# A nanobody against a helical face of phenylalanine–tRNA ligase

Let's begin with a leucine. It sits on a helix of our target, a bilaterian phenylalanine–tRNA ligase, right beside an arginine, where the first and third binding loops of our starting nanobody meet.

Here is the target, possibly a single domain of the enzyme: MKRTTKEKDKPLSKYPAVINDISFWLPSENYTENDFYDLVRTIGGDLVEKVDLIDKFEHPKTHKTSHCYRITYRHMERTLSQSEVRRVHQAVQEAAVRLLAVEGRF

And here is the starting nanobody: QVQLVESGGGLVQAGGSLRLSCTASGRTSGILNTAWFRQAPGKERDRVSAIRGRGGRTWYHDSVKGRFTISRDNAKNTVYLQMNSLKPEDTAVYYCAALKLDRENGPSLREYWGQGTQVTVSS

Folding the sequences together gives this model.
Amino acid sequence: MKRTTKEKDKPLSKYPAVINDISFWLPSENYTENDFYDLVRTIGGDLVEKVDLIDKFEHPKTHKTSHCYRITYRHMERTLSQSEVRRVHQAVQEAAVRLLAVEGRF
Amino acid sequence: QVQLVESGGGLVQAGGSLRLSCTASGRTSGILNTAWFRQAPGKERDRVSAIRGRGGRTWYHDSVKGRFTISRDNAKNTVYLQMNSLKPEDTAVYYCAALKLDRENGPSLREYWGQGTQVTVSS
């Protein structure tokens, strides 16, 4: 039996998302949000559904800027385990510090 | 798996110039960036400059901005640090480091370091 084209709206994942946040202080210069988005896509690949900047804060005395991003991990074809997501997220955290010269908020 | 060798250090008078080289050998695919660090006696190791493996985007510590230039020659697997207008406070052992992404058992980052090259700037 064949389905009509009306039943194929768009491919949406039915598998659960795993949400992880990352916060850091920006370097004084040479940081863009796109640098971080590219880094997350490079490391996370198909496991990353989206990355949202959810908070910005500028310290009034030190003039340091902090960003917080929310990374939604979800796969189109399977449920992700917590351990594989933790591994990816830790790699993102490590790479942000080493590649983008950010300072972690922990 | 990756070996990094620094060269180009030495003794130079203040105001002078040196060019450091960091040559990578082995399994160099997947290097995400190469960075120069320096460590002066009694001080912590500090990041001086970095260059991303693709795109060529560069970063400089404020203390060297305008004086140092990082560059890459992909054909030679070599990253350079051109150091101009050197000051005695630039005296340190300079290390290059590479951060490589390995995907075999999920994504993991591996850090490779050279043995360092001494830069001494006399007044």

Every structure and binding outcome you'll see is a computer prediction, and nothing is measured. Numbering is sequential along each chain, with no antibody scheme. Our leucine is target L99; I'll always flag target residues, so the rest are the nanobody's. Each round mutates the best design so far, the template.

## The target's D35 and the helix under CDR3

Round 1, R57Y+L109M, is predicted to bind far worse. In the template, R57 of CDR2 forms a salt bridge with target D35 and a hydrogen bond to the backbone of target N30, while L109 of CDR3 rests on target E94 and A95. The variant cannot be placed reliably, so blaming the lost charge is only an inference.

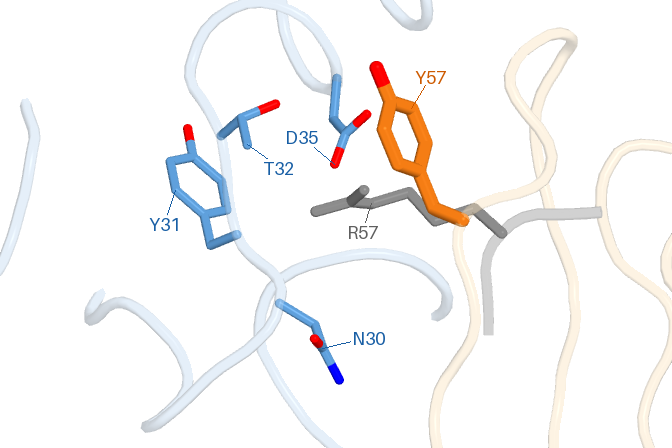
R57Y, with the old side chain gray, the new one orange, and target N30, Y31, T32 and D35 blue. Dashes in these pictures mark polar contacts in a single prediction; the text follows the consensus of the predictions, so the two can differ.

In round 2, with S108T+L109V, predicted affinity rises. Position 108 makes no stable contact either way. The shorter V109 keeps target A95 and trades target E94 for A91, perhaps fitting more snugly over those small alanines. We can't divide the credit, and both mutations enter the template.

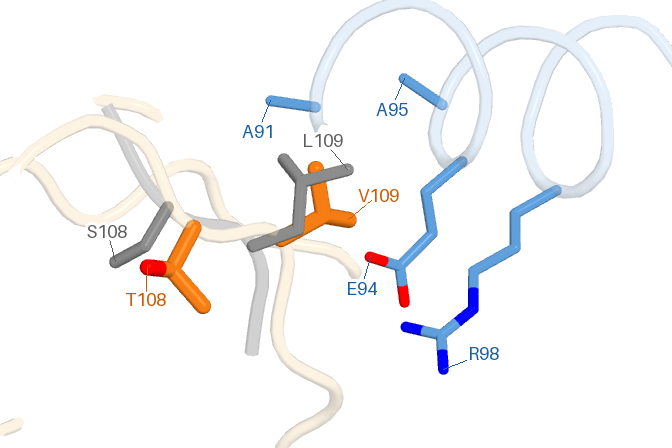
S108T+L109V beside target A91, E94, A95 and R98.

Round 3 brings R52W+R57K+L101V, which ranks worse. W52 still touches target L99 but gives up arginine's salt bridge to target D35. K57 keeps its own bridge to that aspartate, and V101 stays against target I43. The missing bridge or the smaller side chain at 101 could be responsible.

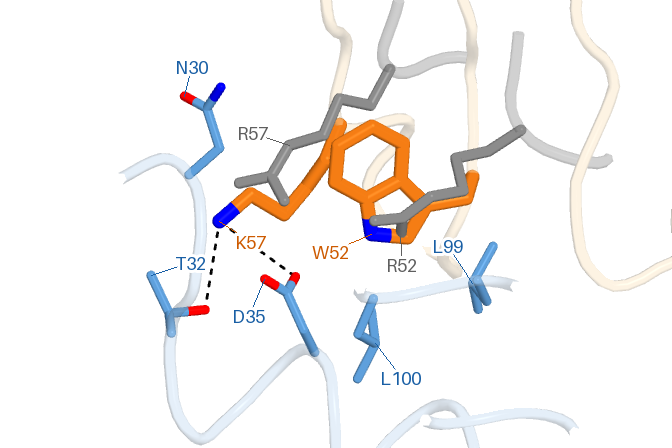
R52W+R57K among target N30, T32, D35, L99 and L100.

With R52L+P107N in round 4, predicted affinity falls steeply. Leucine cannot pair with target D35, and polar asparagine replaces a CDR3 proline that lies against target R87, V88 and A91. Either could hurt, but there is no dependable pose to inspect.

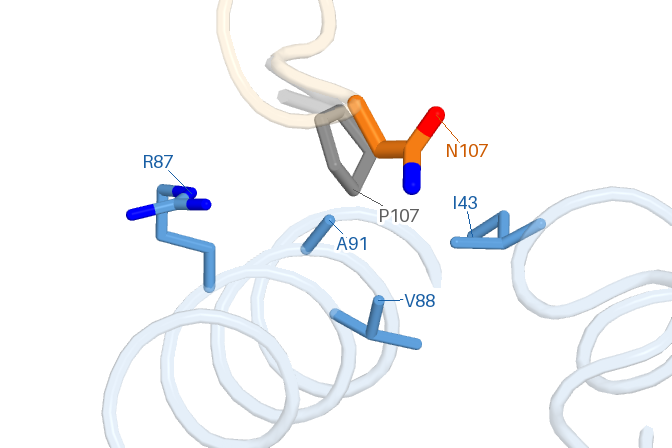
P107N, laid onto the template's pose, with target I43, R87, V88 and A91.

## Around the target's L99

Round 5, N33G+N105G, is superior by the score. Position 33 in CDR1 goes from resting on target L99 to grazing it, while 105 in CDR3 only brushes target R87 before and after. Elsewhere, R52 gains target L100 and a hydrogen bond to the backbone of target N30. The glycines may let the loops settle differently, and we carry both forward.

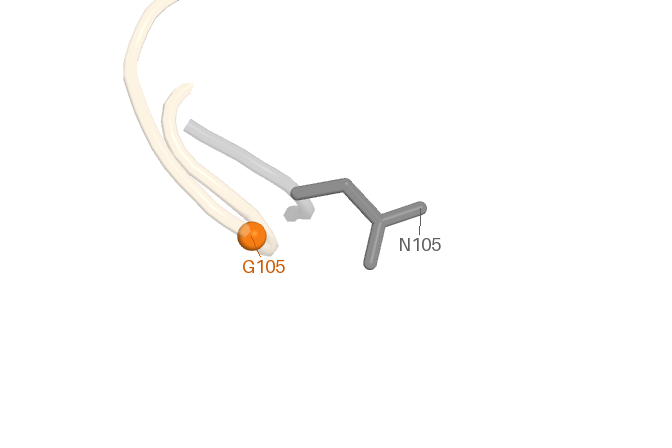
N105G, with no target residue close enough to draw.

Round 6 tries G33W+R52A+T108I and ranks far worse. Alanine cannot reproduce R52's reach to target N30, D35, L99 and L100, and tryptophan may crowd target L99. T108 has only a glancing contact with target A91 to lose. Without a trustworthy pose, these explanations stay tentative.

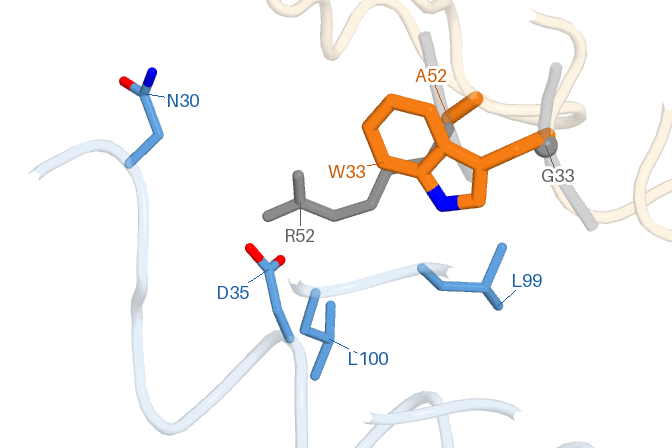
G33W+R52A near target N30, D35, L99 and L100.

L99P+P107E, in round 7, is predicted to be harmless, though no improvement. Proline at the nanobody's position 99 covers target A95, R98 and L99, as leucine does, while E107 lets go of target V88. The pose shifts and framework F37 meets target R98, so gains may offset losses. The template stays.

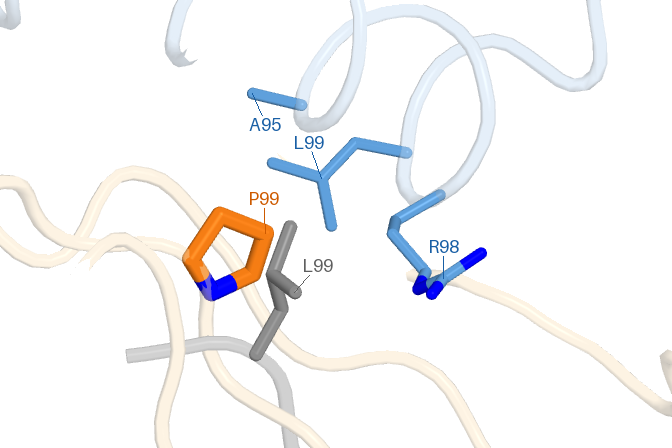
The nanobody's L99P against target A95, R98 and L99.

In round 8, R52F+D102F is predicted to bind better. F52 gives up the salt bridge and hydrogen bond, and lays its ring against target D35, L99 and L100. An aromatic ring plausibly suits those leucines, with R57 still there to pair with the aspartate. Position 102 has no lasting contact either way, but could act indirectly. Both mutations join the template.

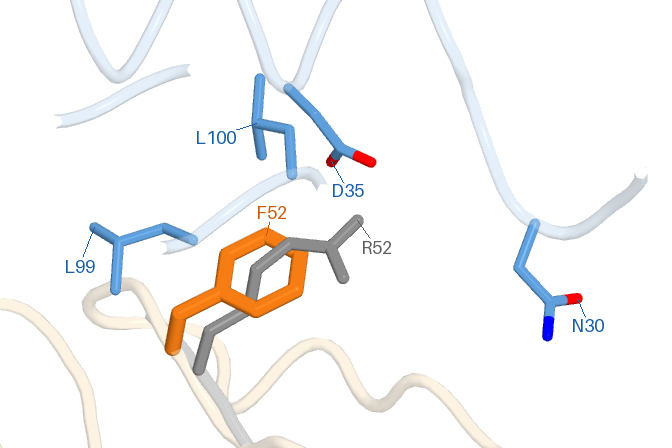
R52F with target N30, D35, L99 and L100.

## The loops around the target's D35–I43 helix

Round 9, S29D+G55N, leaves predicted affinity about where it was. Neither position 29 in CDR1 nor 55 in CDR2 engages the target steadily, before or after, and we keep the template.

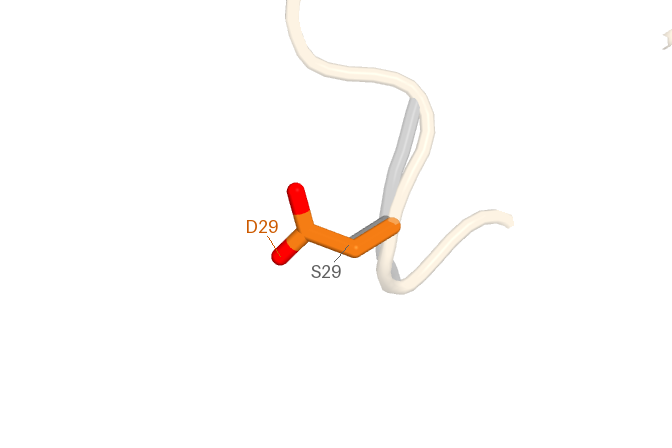
S29D, with no target residue within drawing range.

Round 10, L32N+T58S+G105S, is far inferior by the score. In the template, L32 lies against target I43 and L99, T58 skims target N30, and the G105 backbone hydrogen-bonds to target R87. The variant's placement is uncertain, but asparagine seems a poor match for hydrophobic neighbours, and serine may restrict the CDR3 backbone.

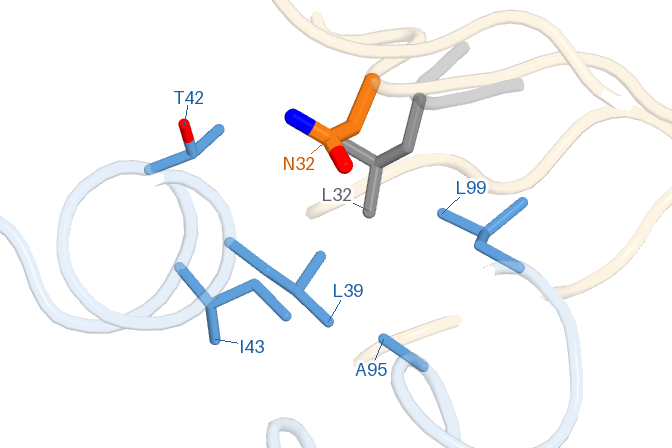
L32N among target L39, T42, I43, A95 and L99.

For G33K+L101Y, round 11, predicted affinity falls sharply. Lysine brings bulk and charge near target L99, and tyrosine enlarges a side chain seated on target T42 and I43. Crowding is plausible, though no reliable complex emerges to show it.

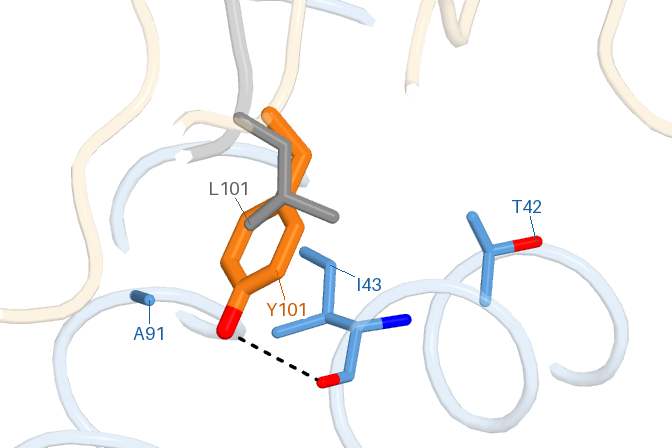
L101Y beside target T42, I43 and A91.

Round 12 combines S29D+G53F+G55N and is predicted to be helpful. N55 now hydrogen-bonds to target D35 and D38, its amide suiting their carboxylates, and F52 moves from target D35 onto D38 and L39. Compare round 9: the only difference is G53F, so it tips the balance in this company. Yet F53, like D29, has no stable target contact, so it may work by reshaping CDR2. All three are carried forward.

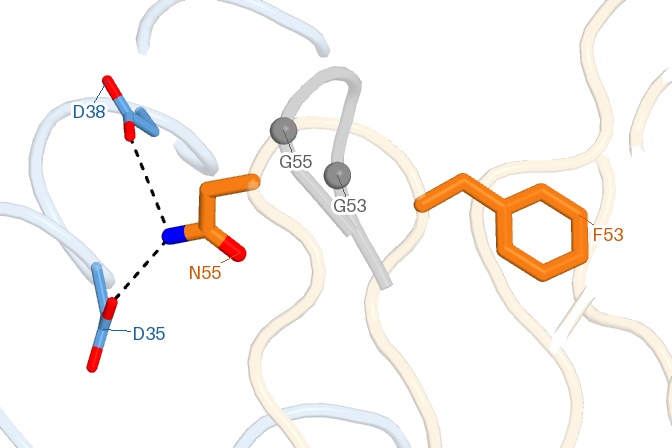
G53F+G55N with target D35 and D38.

## CDR3 and the target's R98

Round 13, E104D+R110K, ranks about level with the template. Both mutations preserve charge at CDR3 positions that form no persistent contact, old or new. Neither is kept.

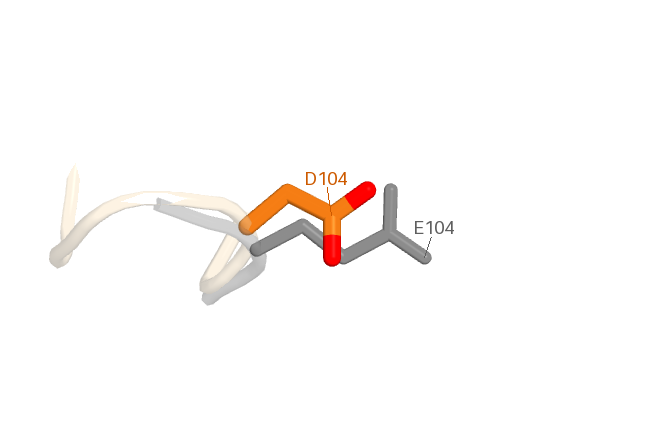
E104D, with no target residue near enough to show.

T58V+L101V+E111V, in round 14, is predicted to be very harmful. V111 touches target E94 and R98 but cannot form glutamate's salt bridge with that arginine. V101 hardly reaches target I43, and position 58 still just skims target N30. F52 also loses target L99 and L100, so the damage may be spread across the interface.

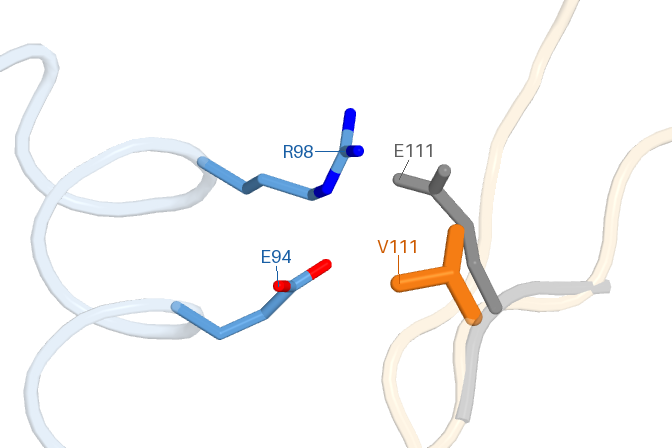
E111V beside target E94 and R98.

Round 15, G33F+E111D, ranks far worse. The local contacts don't explain it: D111 keeps the bridge to target R98, and F33 meets target L99 more fully than glycine does. Farther away, F52 loses target L39 and P107 loses target L47, hinting that a bulkier 33 or a shorter 111 disturbs the fit.

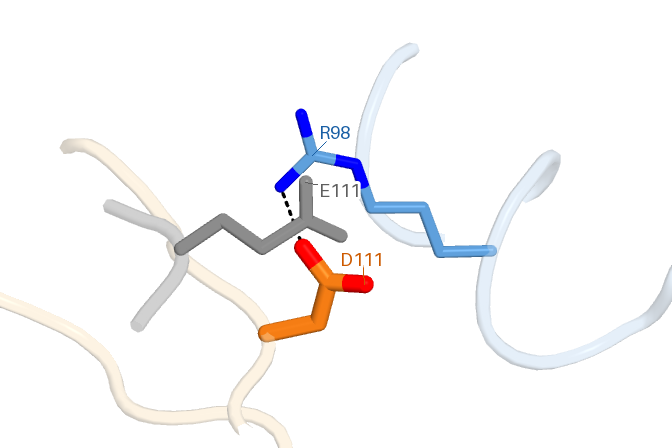
E111D facing target R98.

## CDR2 between the target's helices

In round 16, F52W+E111K is predicted to bind worse. Tryptophan retains phenylalanine's contacts with target D38, L39, L99 and L100 and adds target D35. Lysine, however, replaces a salt bridge with a positive charge beside target R98. Repulsion is the likelier cause, though the mutations aren't tested separately.

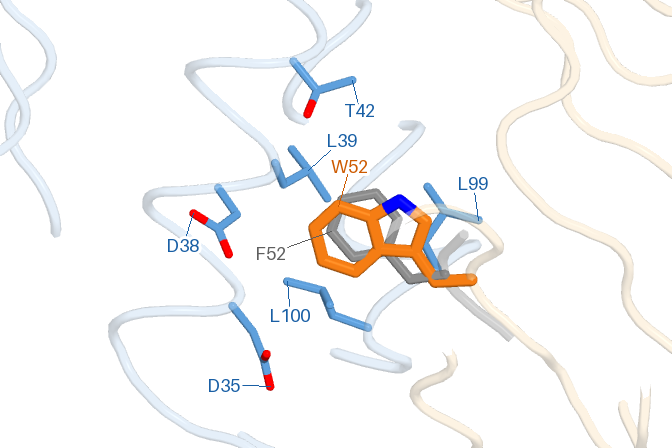
F52W among target D35, D38, L39, T42, L99 and L100.

Round 17, F52L+R54A+R57K, is inferior by the score. Of the ring's partners, L52 retains only target L99. A54 loses arginine's contact with target D38 and its hydrogen bond to target T42, while K57 preserves the bridge to target D35. CDR2 probably covers too little surface.

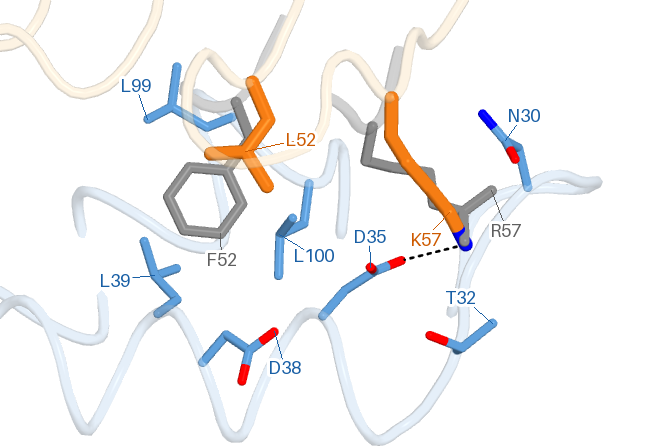
F52L+R57K with target N30, T32, D35, D38, L39, L99 and L100.

With F52L+R103H in round 18, predicted affinity falls. Leucine again reaches only target L99. In CDR3, the shorter histidine loses R103's hydrogen bonds to the backbone of target T42 and I43. Both losses may contribute.

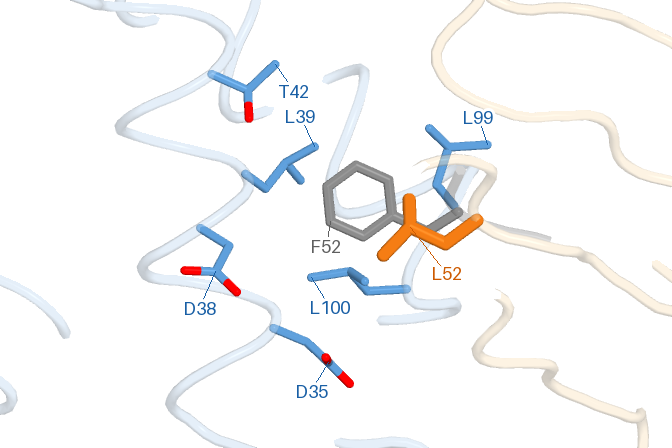
F52L amid target D35, D38, L39, T42, L99 and L100.

Round 19, F52L+N55I+L101F, is predicted to bind far worse. Position 52 loses the same packing, and isoleucine cannot make N55's hydrogen bonds to target D35 and D38. F101 stays on target I43, but P107 loses target I43 and L47, and G105 its bond to target R87, suggesting that the larger ring displaces CDR3.

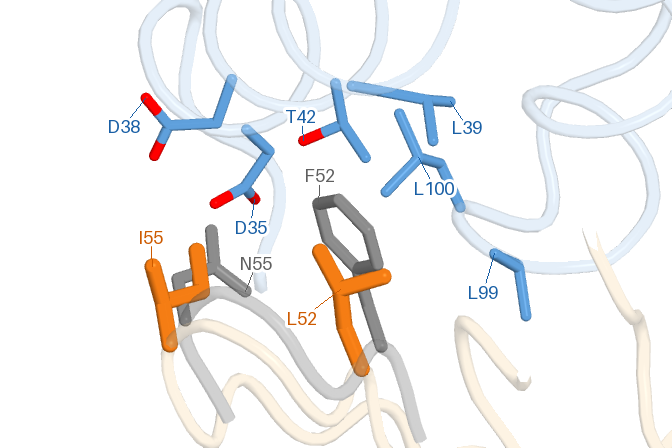
F52L+N55I near target D35, D38, L39, T42, L99 and L100.

## The whole interface

The best design overall comes from round 12 and ranks far better than the start. It carries S29D+N33G+R52F+G53F+G55N+D102F+N105G+S108T+L109V.

Here is its sequence: QVQLVESGGGLVQAGGSLRLSCTASGRTDGILGTAWFRQAPGKERDRVSAIFFRNGRTWYHDSVKGRFTISRDNAKNTVYLQMNSLKPEDTAVYYCAALKLFREGGPTVREYWGQGTQVTVSS

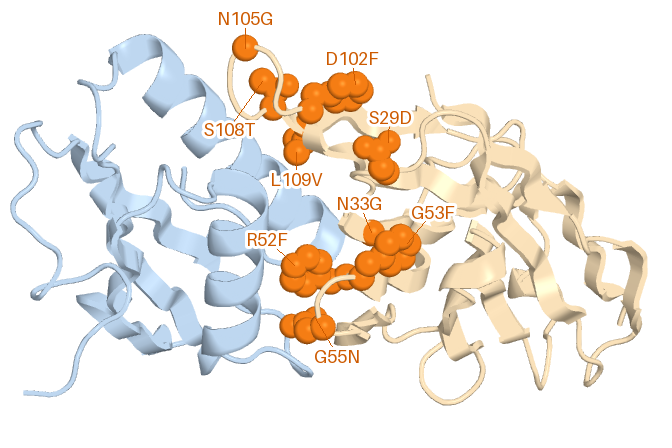
The final complex, with the target pale blue, the nanobody pale orange, and side chains that differ from the start as orange spheres.

So what does this target want? Remember that the mutations come in groups, so most single-position lessons are inferences. At the centre, the predictions favor hydrophobic side chains of fitting size: phenylalanine at 52 across target L39, L99 and L100, leucines at 32 and 101 on target I43, and valine at 109 by target A91. P107 packs nearby, though it can be replaced alongside L99P.

Around that centre, they favor complementary polar groups: a positive 57 for target D35, an amide at 55 for target D35 and D38, long arginines at 54 and 103 reaching target T42, and glutamate at 111 for target R98. Loop shape seems to matter too, with glycines at 33 and 105 and phenylalanine at 53 accompanying N55.

They disfavor combinations that put bulk at 33, make 32 polar, resize 101, shrink 52 to leucine or alanine, or remove the charges at 57 and 111 that face target D35 and R98.